# Binder design review: REase AHJR-like domain-containing protein

The target is an REase AHJR-like domain-containing protein from Alphaproteobacteria.

Target sequence: MSGESALHIRLVECLERHVHERHPTERGLLMLLDHDSYGRDRPHRVNGYCPDLFASDLPATFEILGEAKTGPDLERPRSHAQIAAFLDHLSLQACGWFYLCVPPLSVGRGRQLLKRLRTPSRALVNVEVITLG

Starting minibinder: MKKRKRGRMSPENLRLLVDAIRRGDEGAVKLVARFGEQAVAIARREDLDPESERLVAEQKAALEAVERGDYAEAIRILEAQIEFYEASR

Predicted structure:
Amino acid sequence: MSGESALHIRLVECLERHVHERHPTERGLLMLLDHDSYGRDRPHRVNGYCPDLFASDLPATFEILGEAKTGPDLERPRSHAQIAAFLDHLSLQACGWFYLCVPPLSVGRGRQLLKRLRTPSRALVNVEVITLG
Amino acid sequence: MKKRKRGRMSPENLRLLVDAIRRGDEGAVKLVARFGEQAVAIARREDLDPESERLVAEQKAALEAVERGDYAEAIRILEAQIEFYEASR
């Protein structure tokens, strides 16, 4: 029974905006968000988990996954497993991007988490921690 | 009574897919297939309300069209979804 907090909603909005700004494409960026307030279908499951954001250009030269986590959520083992699953999937793509959007006070913990999850097989995945701005 | 709802993809995303399939972008064909596979999985595991059942059937039909190489049919299905969405705004 997921009730999305107002904070989580703002983090998803920030994630969406940042991805559009960072990845302009000539022919558009297909983007799916796991949030009914945007009137969009949920992203497909990736290694057993549904990301908050999926994006791809139409020739599929890159794929983007994004996840919004509050500070407490960021500490949960389930969140670590989820992010690792996304990084594993993206490591198999020609050009994978992972964005982790967290509140400002959680940026350091987010960066530390992504550093811990960076194994050799995930080393070519582009990662970035973003926050409310 | 407690049937699940599934939202429609936005007209903007649907237009991107239609245009890309017309251009021959194989990535767009792959995405239609991935969405259809998810729709099939959902239909197997969920009780859906009638509107969501129609959406899943449409996504499954688009998957089947691209699997057999009938991109004109896939485009027709996606364009019909755009028309339905915009008529129901």
């Amino acid at each position: 029974m997921s009730g999305e907090s107002a904070l989580h909603i703002r983090l998803v909005e920030c994630l969406e905006r940042h991805v559009h700004e960072r990845h302009p494409t000539e022919r558009g960026l297909l983007m799916l968000l796991d949030h009914d307030s945007y009137g969009r279908d949920r992203p497909h499951r990736v290694n057993g988990y549904c990301p908050d954001l999926f994006a791809s250009d139409l020739p599929a030269t890159f794929e983007i996954l994004g996840e919004a986590k509050t500070g407490p959520d960021l500490e949960r083992p389930r969140s670590h497993a989820q992010i690792a699953a996304f990084l594993d999937h993206l490591s198999l793509q020609a050009c994978g991007w992972f964005y982790l959007c967290v509140p400002p006070l959680s940026v350091g913990r987010g960066r530390q988490l992504l550093k811990r999850l960076r194994t050799p097989s995930r080393a070519l995945v582009n990662v970035e921690v973003i926050t409310l701005g | 009574m407690k049937k699940r709802k599934r939202g429609r993809m936005s007209p903007e995303n649907l237009r991107l897919l239609v245009d890309a399939i017309r251009r021959g972008d194989e990535g767009a064909v792959k995405l239609v297939a991935r969405f259809g596979e998810q729709a099939v999985a959902i239909a197997r595991r969920e009780d859906l309300d009638p509107e969501s059942e129609r959406l899943v059937a449409e996504q499954k039909a688009a998957l089947e069209a691209v699997e057999r190489g009938d991109y004109a049919e896939a485009i027709r299905i996606l364009e019909a979804q755009i028309e339905f969405y915009e008529a129901s705004r």

All structures and outcomes here are computed predictions, and none comes from an experiment.

## Helix 1, helix 2 and the loop between them

A20L, in binder helix 1, scores far below the starting design, which remains the incumbent. A20 rests against target L58, whereas with leucine the model cannot place the binder reliably. The likely reason is that this hydrophobic spot has room for a methyl group and little more.

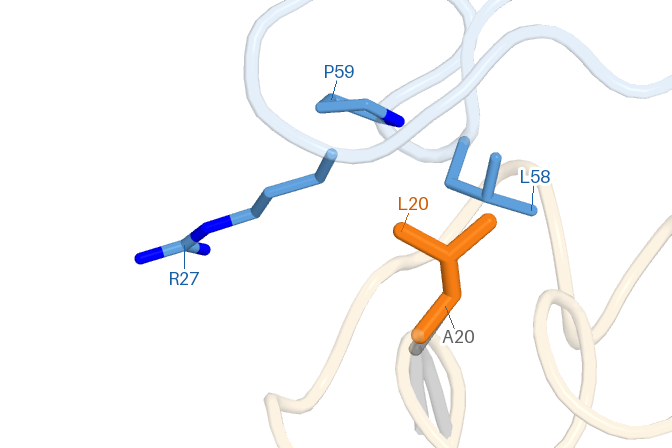
A20L laid onto the earlier pose near target R27, L58 and P59, with the old side chain gray, the new one orange and target residues blue. Only one of the repeated predictions is pictured each time, with dashes for its possible hydrogen bonds; the text goes by what most predictions agree on, which may be fewer bonds.

D25F, in the loop after helix 1, is inferior by the score and is dropped. D25 lies against target P59. Phenylalanine reaches both P59 and L58, but binder R23 loses its packing with target R27. The added hydrophobic contact apparently fails to make up for that loss, or for removing an aspartate that may help shape the turn.

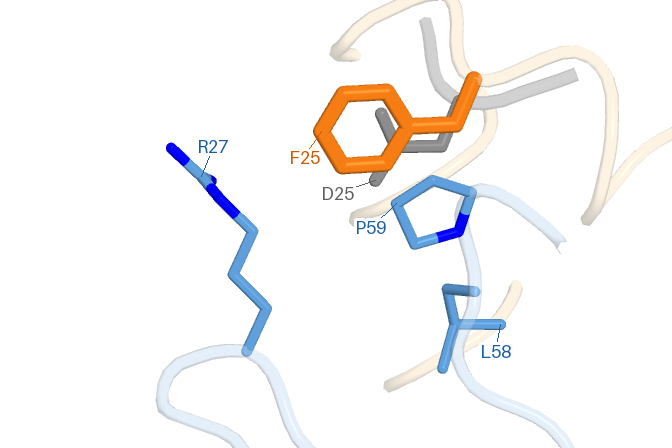
D25F with target R27, L58 and P59.

K30R/V32L/F84L scores about level with the incumbent and is not kept. None of these positions, in helices 2 and 4, has a steady target contact beforehand. Afterwards binder R30 grazes target A60, binder L16 gains target L30, and the two chains' R45 residues come close. Conservative substitutions away from the main contacts seem to be tolerated as a group.

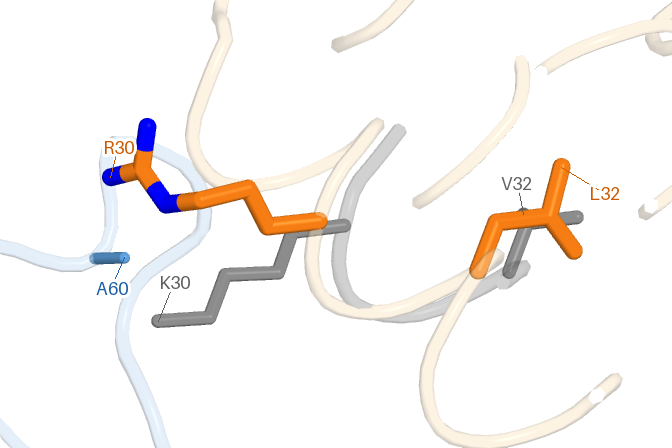
K30R and V32L with target A60.

G7H/R34Y/Q38W is far less likely to bind, by the model. In the incumbent, loop residue G7 skims target D41, while R34 and Q38 in helix 2 lie against target H44 and R34 forms a salt bridge with target E63. The variant has no dependable placement. Two aromatic rings may crowd H44, but no single substitution can be blamed.

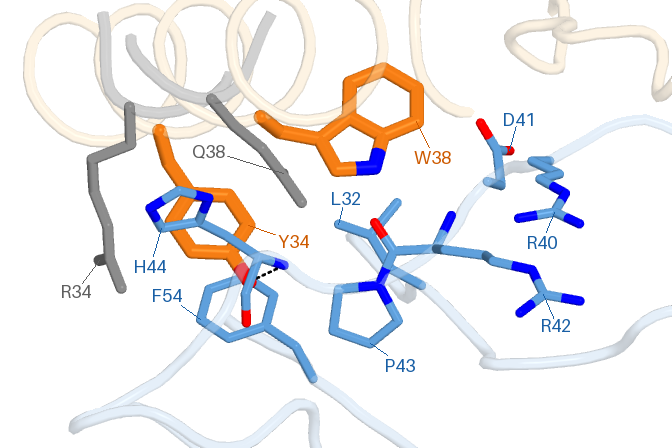
R34Y and Q38W with target L32, R40 through H44, and F54.

A20M has a strongly negative predicted effect. Alanine's contact with target L58 again gives way to an uncertain docking. Methionine is unbranched and more flexible than leucine, so their shared result suggests that the difficulty is side-chain size.

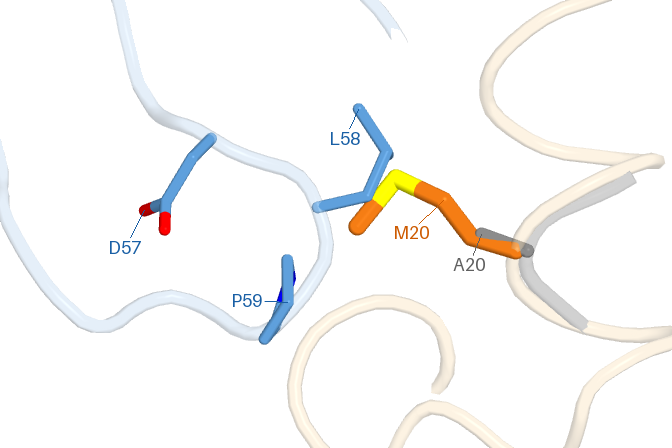
A20M laid onto the earlier pose, with target D57, L58 and P59.

Q38E, in helix 2, scores above the starting design and becomes the incumbent. Glutamate lies against target H44 as glutamine does, and binder L16 loses its contact with target L58, so packing does not explain the gain. Charge may: target R42 and R45 flank H44, making this a suitable neighbourhood for an acidic side chain.

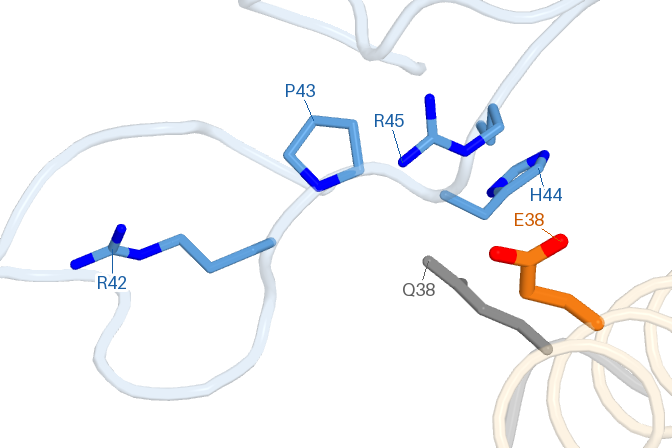
Q38E with target R42, P43, H44 and R45.

N13G, in helix 1, is far inferior by the score. N13 sits against target L30 and hydrogen-bonds to target D41 and the backbone of target M31. With glycine, the model finds no trustworthy arrangement of the complex. The amide probably holds the binder in register, and glycine may also weaken the helix.

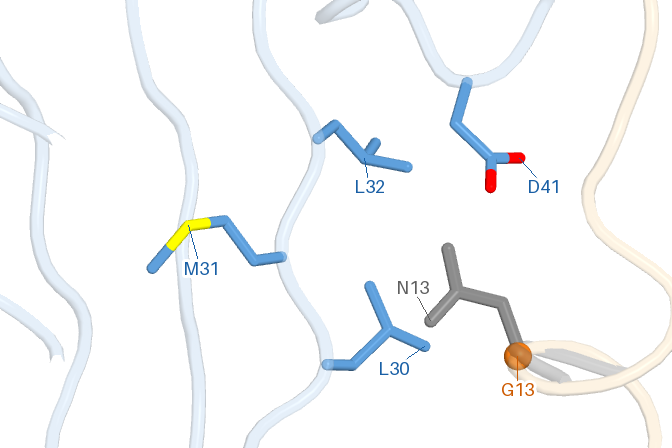
N13G laid onto the earlier pose, with target L30, M31, L32 and D41.

## Helix 2 and the surrounding positions

The predicted effect of M9I/E26Q/F35L is positive, and all three substitutions are carried forward. Position 9, in the N-terminal loop, keeps a light touch on target D41 and adds one on target L32. In helix 2, position 26 remains without a steady contact, while L35 only brushes target L32 and H44 where F35 rested against L32.

Binder L17 and A28 also gain packing with target L58, and binder G27 gains a backbone hydrogen bond to it. The helices may be settling more snugly, though this variant alone cannot apportion the credit.

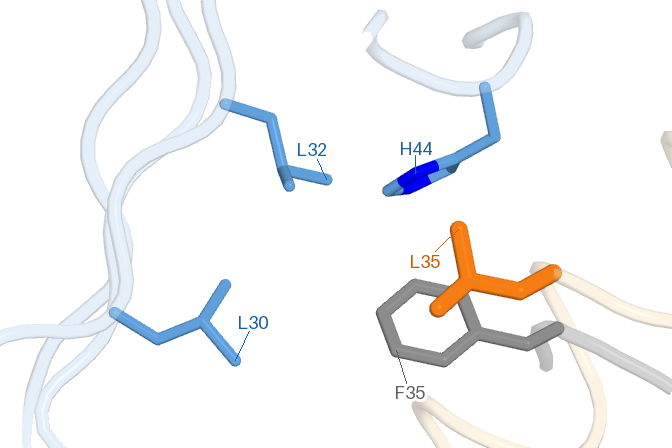
F35L with target L30, L32 and H44.

S52T, in helix 3, scores below the incumbent. Neither side chain has a steady target contact. Binder R6 now lies against target R42, bringing like charges together, but the contacts do not show how threonine would cause this.

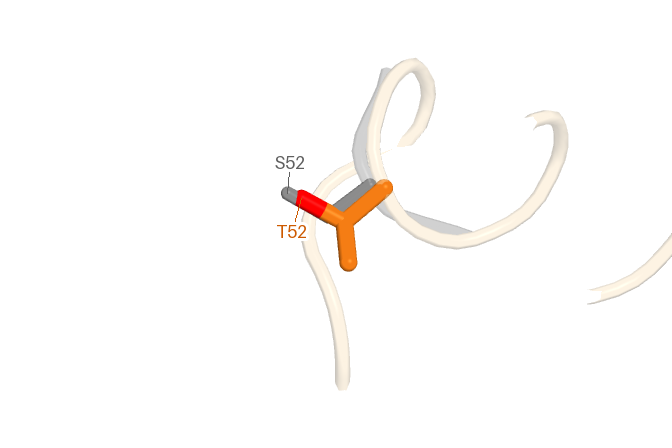
S52T, with no target residue near enough to draw.

By the model, R23W/G27H/R45Q is much less likely to bind. Binder R23 and R45 sit near target R27 and R45 respectively, and binder G27 makes a backbone hydrogen bond with target L58. Although the variant removes both like-charge pairings, it cannot be docked with confidence. Histidine may obstruct the close backbone approach that glycine allows, but the substitutions are not separated here.

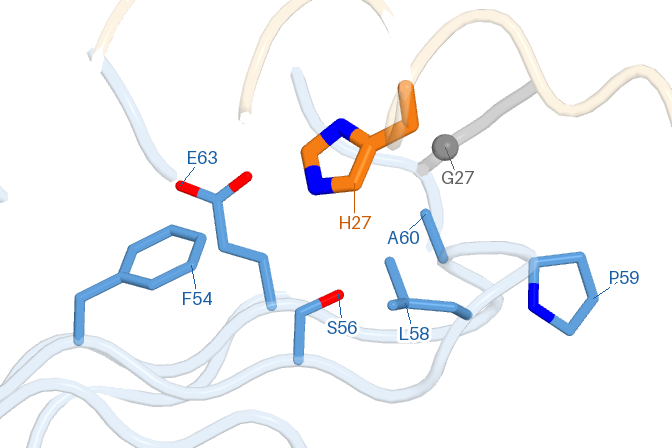
G27H with target F54, S56, L58, P59, A60 and E63.

R34P falls far below the incumbent in score. Proline stays against target H44 but lacks arginine's hydrogen bond to it and the salt bridge with target E63. The binder shifts, with L17 leaving target L30 and L58, and E38 leaving target R45. Proline has no backbone NH to donate within helix 2, so distortion of the helix is a plausible cause of these widespread losses.

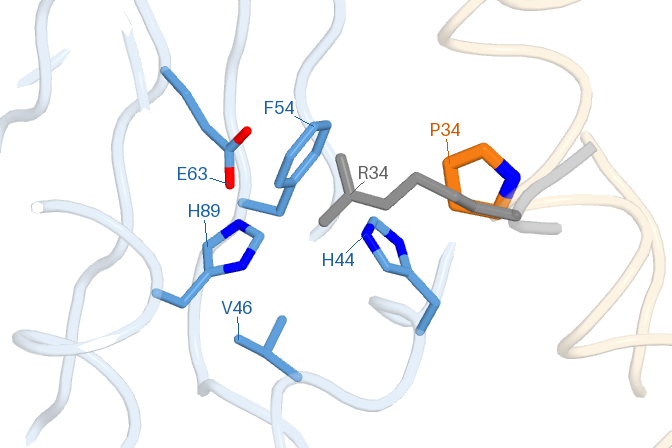
R34P with target H44, V46, F54, E63 and H89.

## The N-terminal loop and the edges of the interface

The reversion I9M is inferior by the score, so isoleucine stays. Methionine makes fuller contact with target D41 but gives up the light touch on target L32. This isolates one part of the earlier triple substitution and shows that I9 contributes. A compact, branched hydrophobic residue may suit the space beside L32 better.

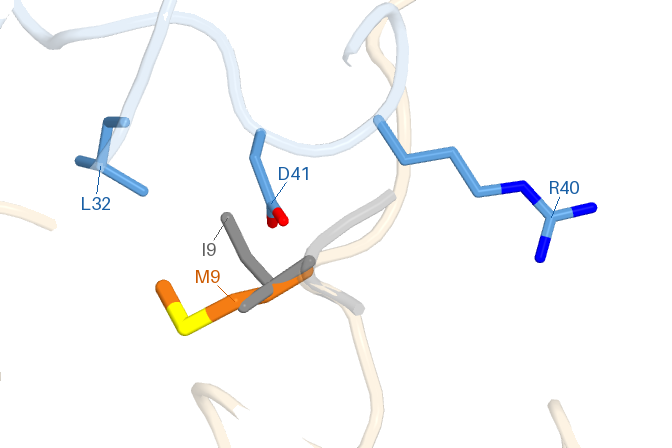
I9M with target L32, R40 and D41.

E37A, in helix 2, is superior by the score and becomes the incumbent. Neither residue contacts the target steadily, and binder L17 loses target L58, so the contacts leave the gain unexplained. Alanine's strong preference for helices is one possible contribution.

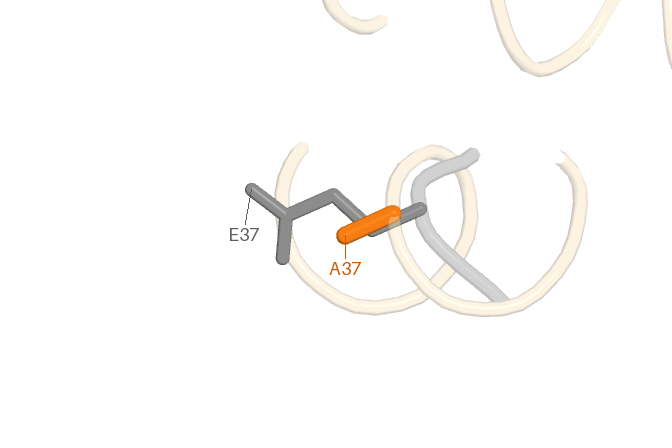
E37A, with no target residue within drawing range.

For R8I, the predicted effect is large and negative. The backbone hydrogen bond between R8 and target D41 is replaced by isoleucine lying against target R40. Binder S10 loses target R40, and binder L16 loses target G28 and L30. New contacts appear, binder D25 with target L58 and a salt bridge from binder E51 to target R40, but do not compensate. Isoleucine may change the loop's path enough to unseat helix 1.

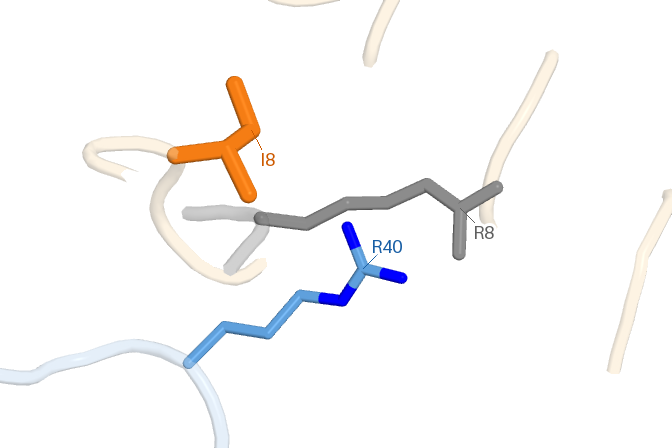
R8I with target R40, the old binder laid onto the new pose.

R34A leaves the score essentially unchanged, and the incumbent keeps R34. Alanine still meets target H44 but forgoes the hydrogen bonds to target H44 and H89 and the salt bridge with target E63, while binder L17 regains target L58. Those polar contacts seem to bring little net benefit, which supports reading the proline result as a backbone problem.

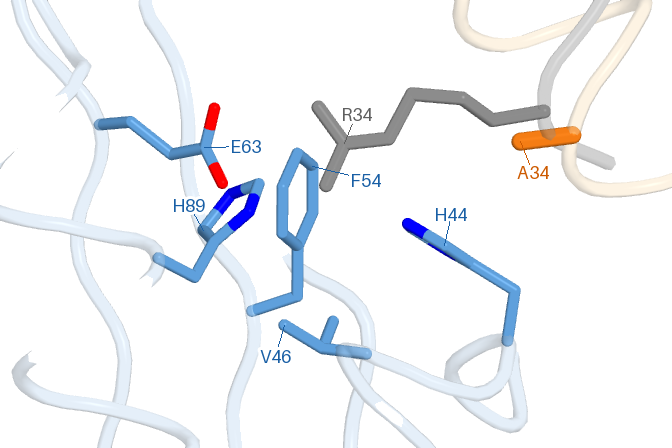
R34A with target H44, V46, F54, E63 and H89.

R8I/A41E/S88R scores far below the incumbent. I8 only grazes target D41, without the backbone hydrogen bond. In helix 2, E41 gains a faint contact with target R45, while position 88 in helix 4 still has no steady partner. Binder M1 and D25 pick up target S2 and L58 respectively, but binder S10 and L16 lose the same contacts as with R8I alone, making that substitution the likely cause.

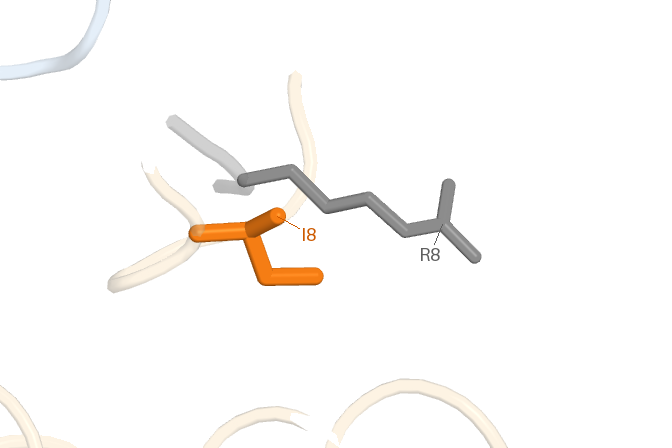
R8I, with no target residue close enough to appear.

R23L, at the end of helix 1, makes binding far less likely, by the model. R23 lies against target R27 despite their shared charge, and with leucine the binder's placement becomes unreliable. Arginines can stack through their flat guanidinium groups, so this apparent repulsion may be a useful contact that leucine cannot reproduce.

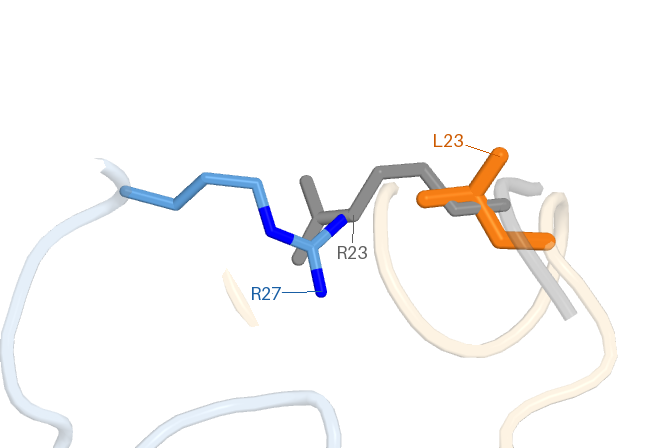
R23L with target R27.

I9Y is inferior by a wide margin in score. Tyrosine makes fuller contact with target L32 than isoleucine does, but the binder moves. Its R8 loses the backbone hydrogen bond to target D41, its S10 leaves target R40, and its L16 leaves target L30. The large ring seems to gain local packing by displacing the loop.

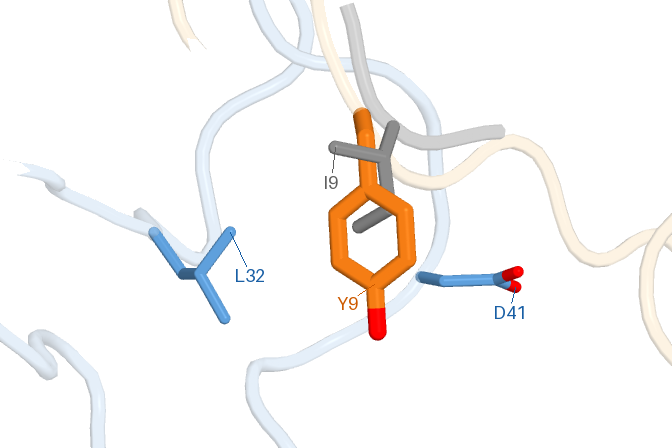
I9Y with target L32 and D41.

## The interface as a whole

The best design carries M9I/E26Q/F35L/E37A/Q38E. It scores far above the starting design, and its interface is predicted with confidence.

Final sequence: MKKRKRGRISPENLRLLVDAIRRGDQGAVKLVARLGAEAVAIARREDLDPESERLVAEQKAALEAVERGDYAEAIRILEAQIEFYEASR

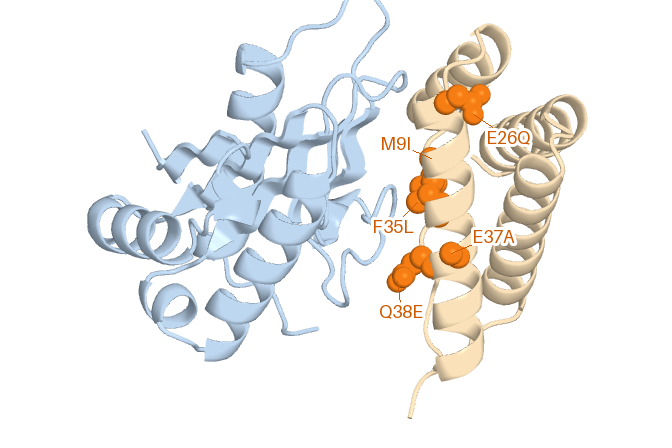
The final complex, with the target pale blue, the binder pale orange and side chains that differ from the start as orange spheres.

The predictions favor a closely fitted hydrophobic face over target L30, F54 and L58, supplied by binder L16, L17, A20, A28 and L31. Position 20 should stay small, and the backbones of binder G27 and A28 need room to hydrogen-bond with target L58. Beside this face, the model favors a polar anchor on target D41, built from the binder's R8 backbone, S10 and the N13 amide, with a compact isoleucine at position 9.

Near target H44 and R45, the preferred binder has an unbroken helix 2 and glutamate at position 38, which forms a salt bridge with target R45 in the final model. Binder position 37 does better as alanine, position 34 accepts arginine or alanine, and R23 is worth keeping despite its like-charged neighbour.

The predictions argue against bulk at binder positions 9 and 20, glycine at 13, proline at 34, and the hydrophobic replacements tried at 8, 23 and 25. Extra local packing is generally a poor trade when it disturbs existing contacts.